User: The target is heat shock protein 15 from Bacteroidota.

Target sequence: MRIDKYLWAIRVFKTRADAVDACRGSRIKIDGQSVKPSREVRQGDTIVVRKGAVCHEYLVLMPVDRRQPAKDVPLYVRDVTPAEELKKLALPAETVVIYRKKGTGRPTKKERRQLDEIMDING

Starting binder sequence: GGEEEEMDARENREAMRELREVIRDPEASAEARAYARIYLRPIRRGEDGYTWSAGQFVMEFRAEKARRRAQ

A model of the two together, with the target as the first chain:
Amino acid sequence: MRIDKYLWAIRVFKTRADAVDACRGSRIKIDGQSVKPSREVRQGDTIVVRKGAVCHEYLVLMPVDRRQPAKDVPLYVRDVTPAEELKKLALPAETVVIYRKKGTGRPTKKERRQLDEIMDING
Amino acid sequence: GGEEEEMDARENREAMRELREVIRDPEASAEARAYARIYLRPIRRGEDGYTWSAGQFVMEFRAEKARRRAQ
Repeated sequence: MRIDKYLWAIRVFKTRADAVDACRGSRIKIDGQSVKPSREVRQGDTIVVRKGAVCHEYLVLMPVDRRQPAKDVPLYVRDVTPAEELKKLALPAETVVIYRKKGTGRPTKKERRQLDEIMDING
Repeated sequence: GGEEEEMDARENREAMRELREVIRDPEASAEARAYARIYLRPIRRGEDGYTWSAGQFVMEFRAEKARRRAQ
């Protein structure tokens, strides 16, 4: 089973083209190595998928070649992403570091908007 | 096309409902509630690929809760 079709089938990507682009952009890895879109997926593979700053890790339970509804996806894959990677979804670390680096000055309008999105910096 | 987008939206609403159930559960730990809130953000934004992993989290929460009750 091709990895591009599998990632689409388990709803990691909305389209197969997006999965192909991720492979070509070296955002998909198995055993630390970038994979071609045609790479065979096997039970027991751990697929690392980079989406922005977050590297998701997916354990293959069973290959599948047809797009599944979200409720059925856990039959085929388990999300084994480490907790520290998942926490990046809540708060971009770069934004917090930026405000610490600037010190005691008043935030700009842009910086205030960013703060409102990521909660209190010292919370 | 459009039917898949409507199914995705329905699945997102179901995932959000289940995540809110975890947050409101008096037996949920602070950590479980924090993880439920982490999954809610991308799903509310309509970002791809989070509904089924949120479902996995909810299922694991329910299984752990059931295990504790059996003891």

All structures and binding effects discussed here are computed, not measured.

True or false: Gln56Tyr would cost the binder some of its binding.

Reply: True, predicted binding falls below that of the starting design, our reference. Gln56, in the binder's third helix, rests against target Asp79 and hydrogen-bonds to its backbone. Tyrosine may be too bulky to do the same, but the mutant cannot be placed reliably on the target, so its contacts are unknown.

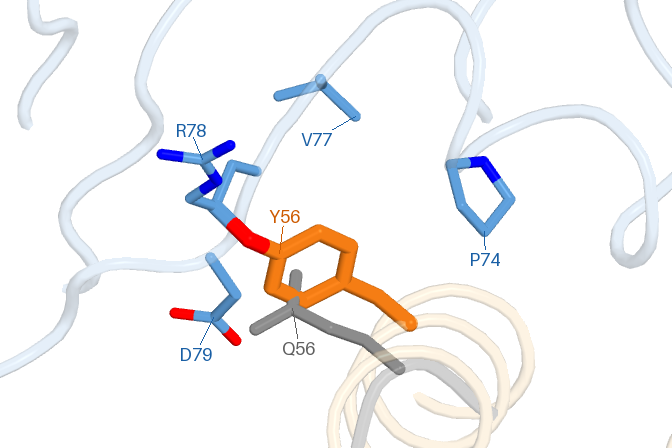
Gln56Tyr near target Arg78 and Asp79, with the old side chain gray, the new one orange and target residues blue. Each close-up shows one of several predicted models, with close polar atoms joined by dashes; the text follows the consensus of the predictions, so the two can differ.

User: Should I expect Met59Ala to leave binding intact, or change it?

Reply: Expect it to stay intact. Met59, also in helix 3, only grazes target Pro74, and alanine makes no lasting contact, so the long side chain seems to contribute little. The reference keeps methionine.

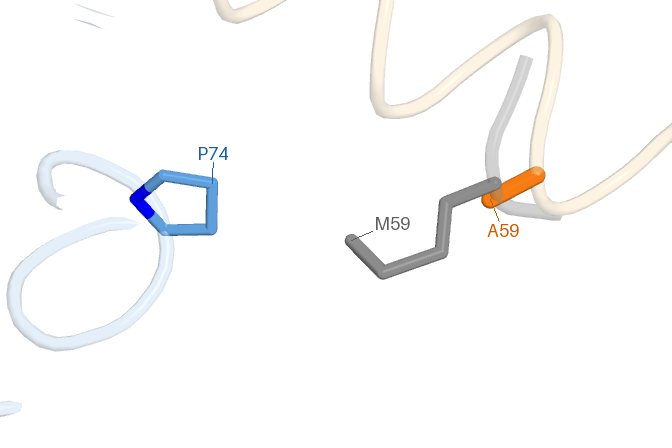
Met59Ala beside target Pro74.

User: If we make Ser53Tyr and Gln56Met together, do we lose affinity?

Reply: Yes, predicted affinity falls. Both original helix 3 residues lie against target Asp79, and the mutant has no dependable bound arrangement. Crowding by tyrosine or loss of glutamine's polar amide could be responsible, but the pair doesn't separate them.

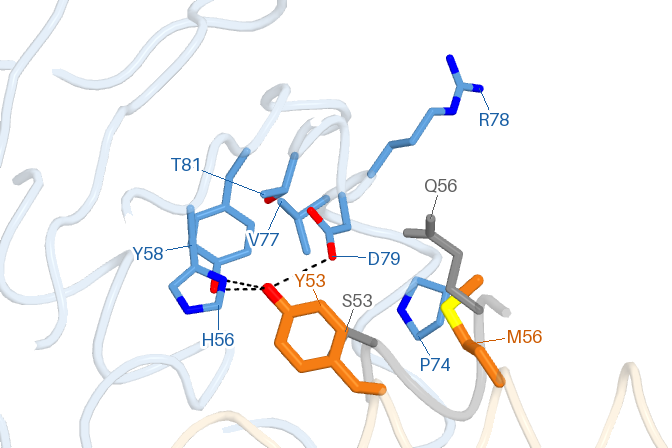
Ser53Tyr and Gln56Met near target His56, Tyr58 and Asp79.

User: True or false: Tyr39Phe would boost the binder's affinity.

Reply: False; computed affinity stays level. Tyr39 in helix 2 brushes target Asp79 and Leu86, while phenylalanine brushes only Leu86, which binder Ile38 now also meets. The hydroxyl appears dispensable, but the reference is unchanged.

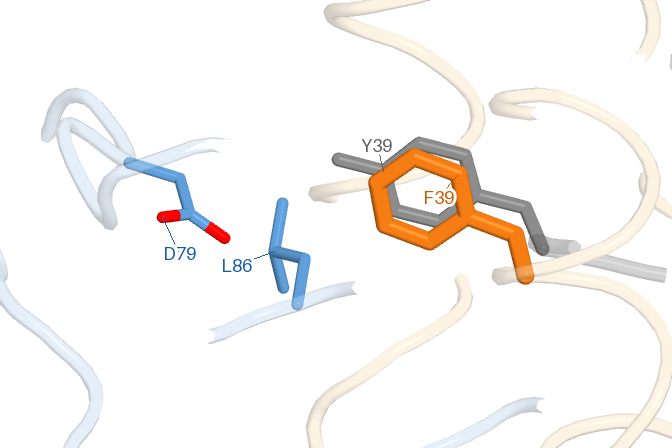
Tyr39Phe with target Asp79 and Leu86.

User: Would one expect the Gln56Trp mutant to bind less well than the reference?

Reply: Yes, weaker binding is predicted. There is no trustworthy placement to compare with glutamine's hold on target Asp79. Like tyrosine, tryptophan replaces a slim, flexible amide with a large ring system, which probably cannot reproduce the hydrogen bond to that backbone.

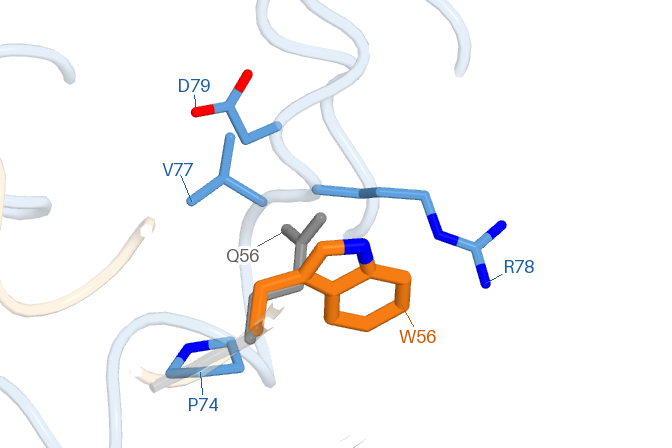
Gln56Trp laid onto the reference pose, near target Pro74, Val77, Arg78 and Asp79.

User: Does Ile38Pro weaken or strengthen binding?

Reply: Neither; predicted binding is steady. Ile38 in helix 2 sits against target Lys87 and Leu89, and proline against Leu86 and Lys87. Binder Glu11 also loses its hydrogen bond to the target's Ala70 backbone. Proline often strains helices, but its nonpolar ring may supply similar packing here. Isoleucine stays.

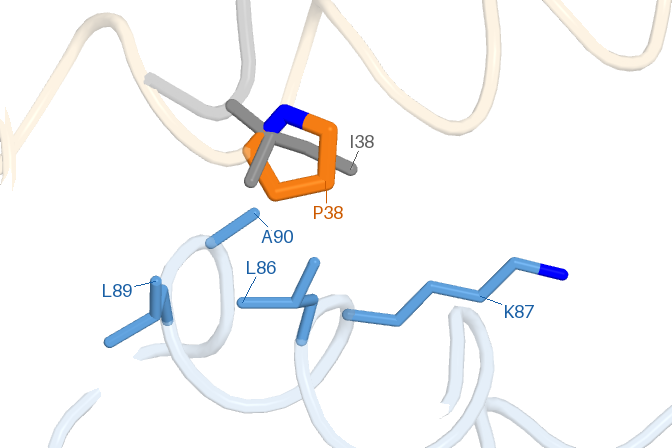
Ile38Pro among target Leu86, Lys87, Leu89 and Ala90.

User: True or false: Glu11Gln with Gln56Asn would cost some binding.

Reply: True, a loss is predicted. Glu11 in helix 1 forms a salt bridge with target Arg11 and a hydrogen bond to the Ala70 backbone. Glutamine removes its charge, while asparagine at 56 may be too short to reach target Asp79. The mutant's position is uncertain, and either change could be to blame.

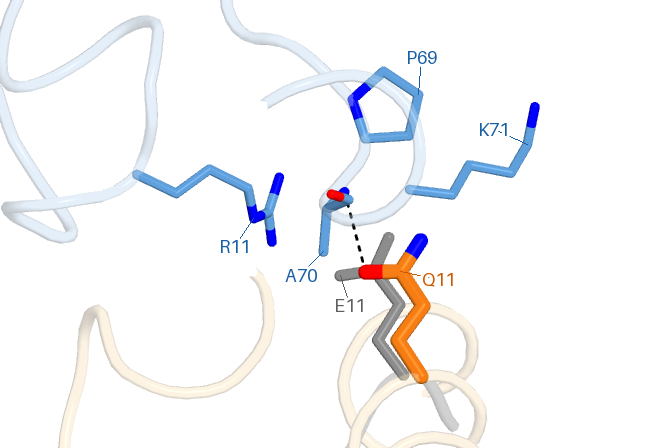
Glu11Gln near target Arg11, Pro69 and Ala70.

User: Should I expect Trp52Tyr to preserve binding, or change it?

Reply: Expect a change for the worse. Trp52 in helix 3 nestles among target Tyr58, Ala70, Val73, Val77, Arg78 and Asp79, and hydrogen-bonds to the Ile10 backbone. No reliable complex emerges with tyrosine, whose smaller ring presumably cannot both fill this largely nonpolar pocket and make that bond.

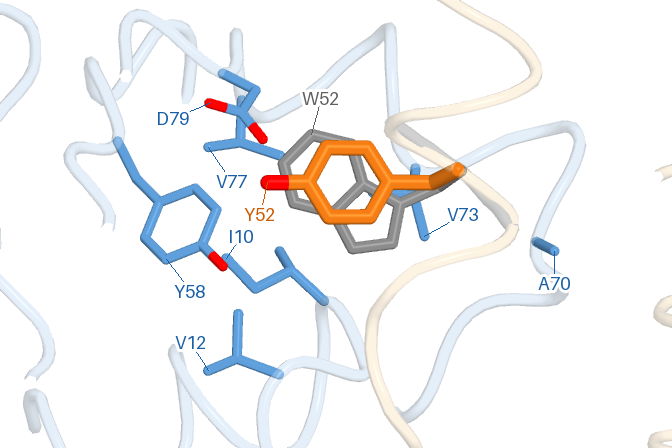
Trp52Tyr amid target Ile10, Tyr58, Val73 and Val77.

User: If we make Asp48Glu, do we lose affinity?

Reply: No, we gain a great deal in the prediction. Asp48, in the loop before helix 3, pairs with target Lys14 but lies near the like-charged Asp18. Glutamate instead forms salt bridges with target Arg11 and Arg67, lies against Phe13 and Lys14, and keeps the backbone hydrogen bond to Lys51. Its extra methylene apparently brings both arginines within reach, although binder Glu11 loses its own bridge to Arg11. This mutant becomes the reference.

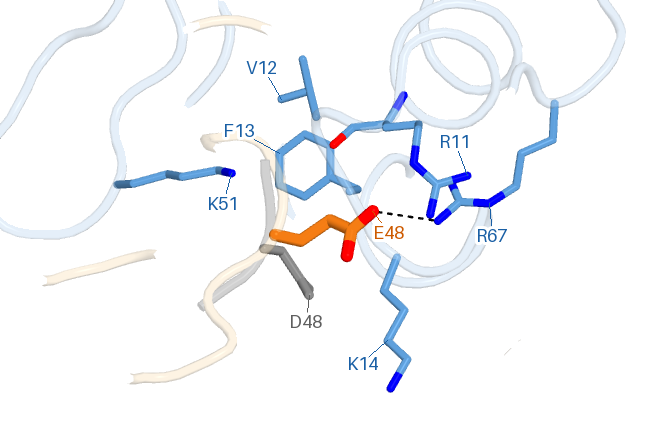
Asp48Glu with target Arg11, Phe13, Lys14, Lys51 and Arg67.

User: True or false: Ala34Glu with Tyr35Ile would boost affinity.

Reply: True, computed affinity goes up. In helix 2, Ala34 has no stable contact, whereas glutamate forms a salt bridge with target Lys87. Isoleucine touches target Ala83 more lightly than tyrosine does. Binder Glu31 also pairs with Lys87, and binder Tyr39 settles against target Leu86. Charge pairing plausibly helps, though neither mutation is tested alone. Both enter the reference.

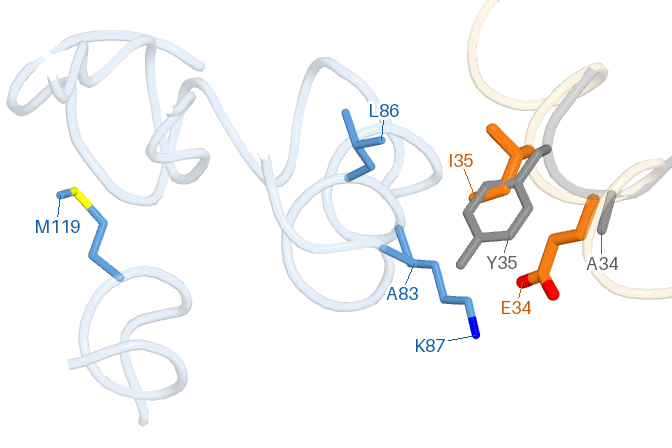
Ala34Glu and Tyr35Ile near target Ala83, Leu86 and Lys87.

User: Would the mutant with Arg45Val and Thr51Met be expected to bind less well than the reference?

Reply: Yes, much weaker binding is predicted. Position 45 in helix 2 has no lasting target contact either way, and position 51 in helix 3 meets target Ala70 in both versions. Binder Glu11 loses its packing and hydrogen bond at Ala70, while binder Ser53 gains a bond to target Asp79. Methionine may displace Glu11, but the contacts don't fully explain so large a drop.

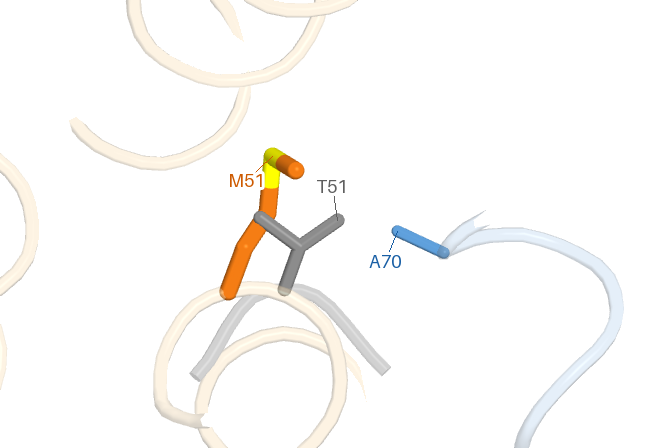
Thr51Met beside target Ala70.

User: Does Glu48Tyr weaken or strengthen binding?

Reply: It greatly weakens predicted binding. Tyrosine still lies along the target's Arg11 to Lys14 loop, but offers Arg11 and Arg67 hydrogen bonds in place of salt bridges. Binder Gly49 loses its backbone bond with Arg11, and binder Glu31 its bridge to target Lys87, although binder Glu4 now pairs with Arg11. Given aspartate's result too, position 48 seems to need both negative charge and reach.

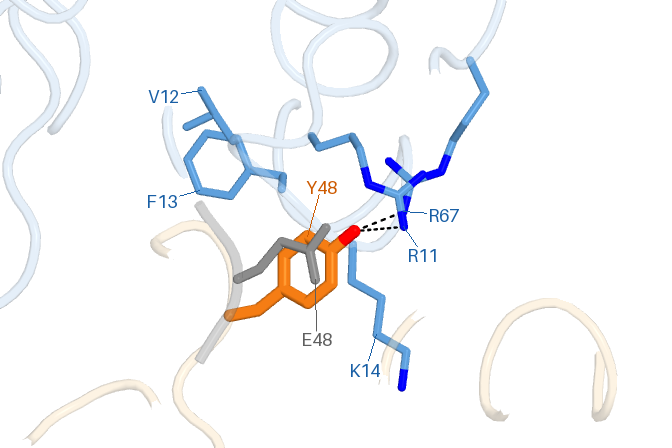
Glu48Tyr with target Arg11, Val12, Phe13, Lys14 and Arg67.

User: True or false: Trp52Met would cost the binder some binding.

Reply: True, and the predicted loss is large. Methionine retains target Tyr58, Val73 and Val77 and adds Pro74, but gives up Ala70, Asp79 and the Ile10 hydrogen bond. A new bond from binder Ser53 to Asp79 doesn't compensate. Being hydrophobic is apparently not enough here.

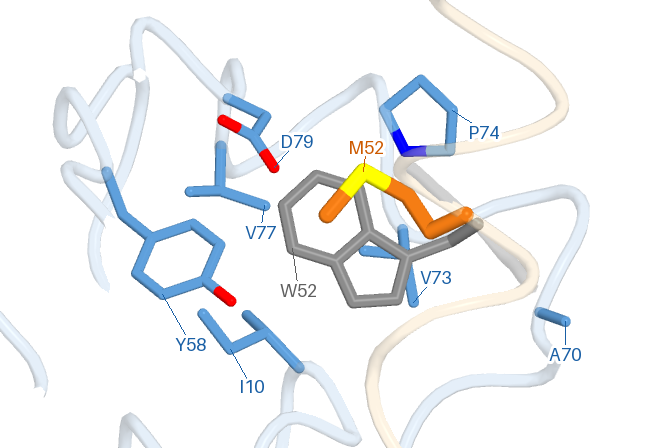
Trp52Met amid target Ile10, Tyr58, Val73, Pro74 and Val77.

User: Should I expect Asp8Val to leave binding intact, or change it?

Reply: Expect a change for the better. Asp8 in helix 1 forms a salt bridge with target Arg11, which valine merely skims. However, binder Glu4 now pairs with Arg11, and binder Met7 rests on target Pro69. With binder Glu48 already engaging that arginine, Asp8 may be redundant, and helix 1 may sit better without it. Valine joins the reference.

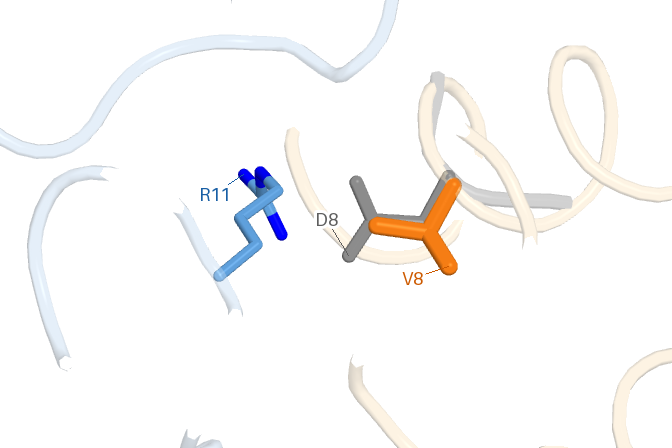
Asp8Val beside target Arg11, with the previous binder laid onto the new pose.

User: If we make Met7Glu and Arg24Asn, do we lose affinity?

Reply: Yes, modelled affinity falls. Both sit in helix 1. Glutamate keeps only a trace of methionine's contact with target Pro69, and position 24 has no regular partner before or after. Lost nonpolar packing is a plausible cause, but an indirect effect of Arg24Asn remains possible.

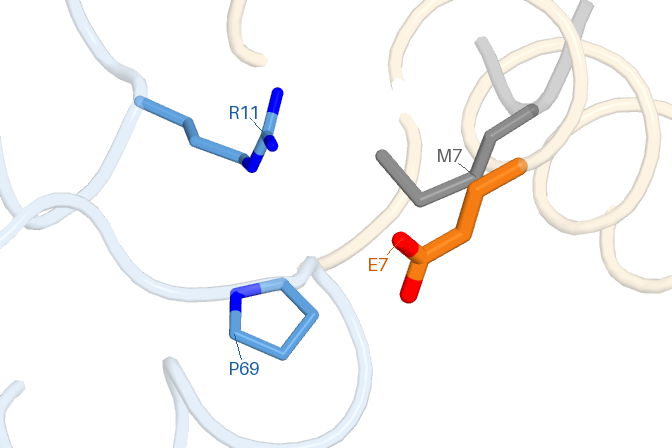
Met7Glu near target Arg11 and Pro69.

User: True or false: Met7Glu with Trp52Phe would boost affinity.

Reply: False; predicted affinity goes down sharply. Glu7 only grazes target Arg11, Pro69 and Ala70. Phenylalanine keeps target Tyr58, Val73 and Val77, but loses Ala70 and Asp79 and has no ring NH to bond with Ile10. Binder Glu31 also loses its salt bridge, while binder Arg41 and Ser53 gain hydrogen bonds. The other Trp52 mutants suggest that phenylalanine contributes, though its share isn't isolated.

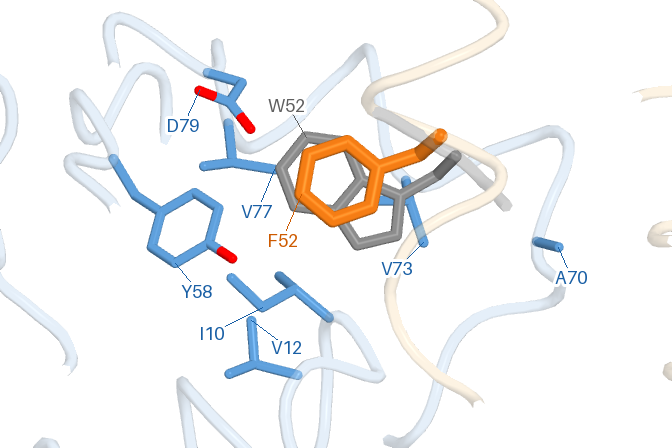
Trp52Phe amid target Ile10, Tyr58, Ala70, Val73 and Val77.

User: Would one expect the Arg20Ser and Tyr50Gly mutant to bind less well than the reference?

Reply: Yes, far weaker binding is predicted. Tyr50, early in helix 3, hydrogen-bonds to target His56 and leans on both it and Leu89. Glycine keeps none of this, the binder shifts, and its Glu48 loses contacts with target Phe13 and Lys51. Position 20 in helix 1 has no consistent contact either way. The missing ring and glycine's flexibility are likely causes, though the mutations come together.

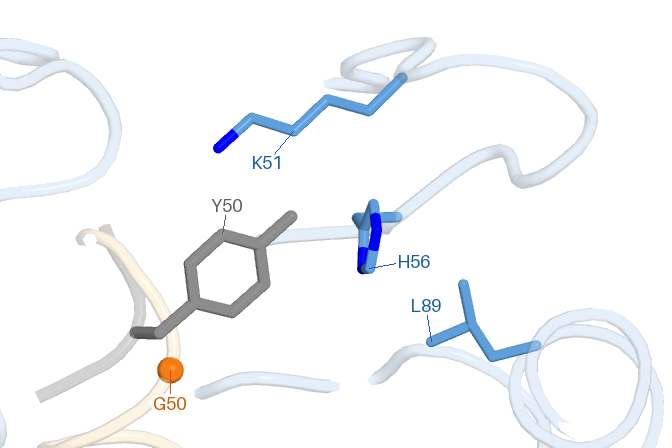
Tyr50Gly near target Lys51, His56 and Leu89.

User: Does Glu4Tyr weaken or strengthen binding?

Reply: Neither; it's predicted to hold steady. Glu4 in helix 1 forms salt bridges with target Arg11 and Arg67, while tyrosine hydrogen-bonds to Arg67. Binder Glu11 regains its bridge to Arg11, perhaps offsetting the loss. The reference keeps glutamate.

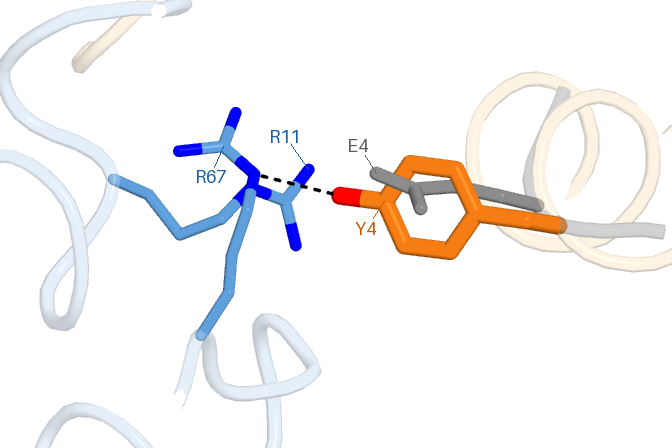
Glu4Tyr with target Arg11 and Arg67.

User: True or false: Trp52Asn would cost some binding.

Reply: True, a severe loss is predicted, and the mutant has no convincing placement. Asparagine can donate a hydrogen bond, but is probably too short and polar to replace tryptophan against target Ile10, Tyr58, Val73 and Val77.

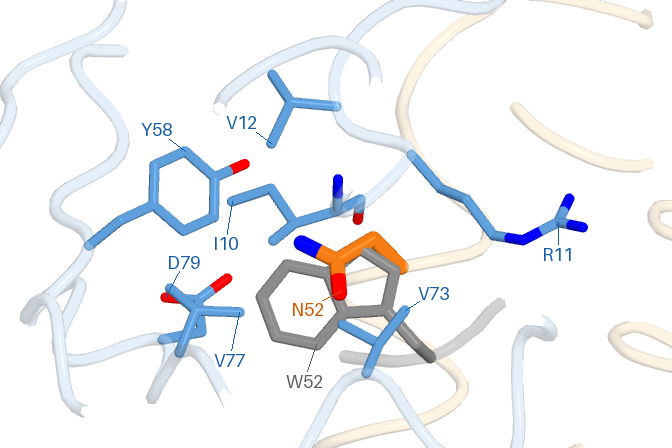
Trp52Asn amid target Ile10, Tyr58, Val73 and Val77.

User: Which design comes out best overall?

Reply: The one carrying Asp8Val, Ala34Glu, Tyr35Ile and Asp48Glu. It is predicted to bind far better than the start, with a confidently modelled interface.

Its sequence is: GGEEEEMVARENREAMRELREVIRDPEASAEAREIARIYLRPIRRGEEGYTWSAGQFVMEFRAEKARRRAQ

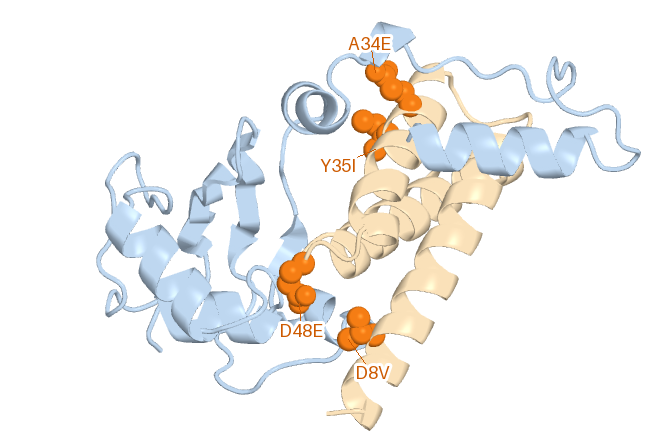
The final complex, with the target pale blue, the binder pale orange and side chains that differ from the start as orange spheres.

User: What does this target want from a binder?

Reply: The predictions favor tryptophan at binder position 52, filling the pocket around target Tyr58, Val73 and Val77 while bonding to the Ile10 backbone. They also favor glutamate at 48, with the length and charge to engage target Arg11 and Arg67, and glutamine at 56 against the target's Asp79 backbone.

Paired mutations give less direct support to binder Tyr50 against target His56, binder Met7 against target Pro69, and helix 2 acids facing target Lys87. Binder positions 4, 38, 39 and 59 tolerate the changes tried, and valine is predicted to outperform aspartate at 8, so not every salt bridge needs preserving.

The predictions argue against smaller side chains at 52, bulky rings at 56, a shorter acid or a neutral ring at 48, and combining Val45 with Met51.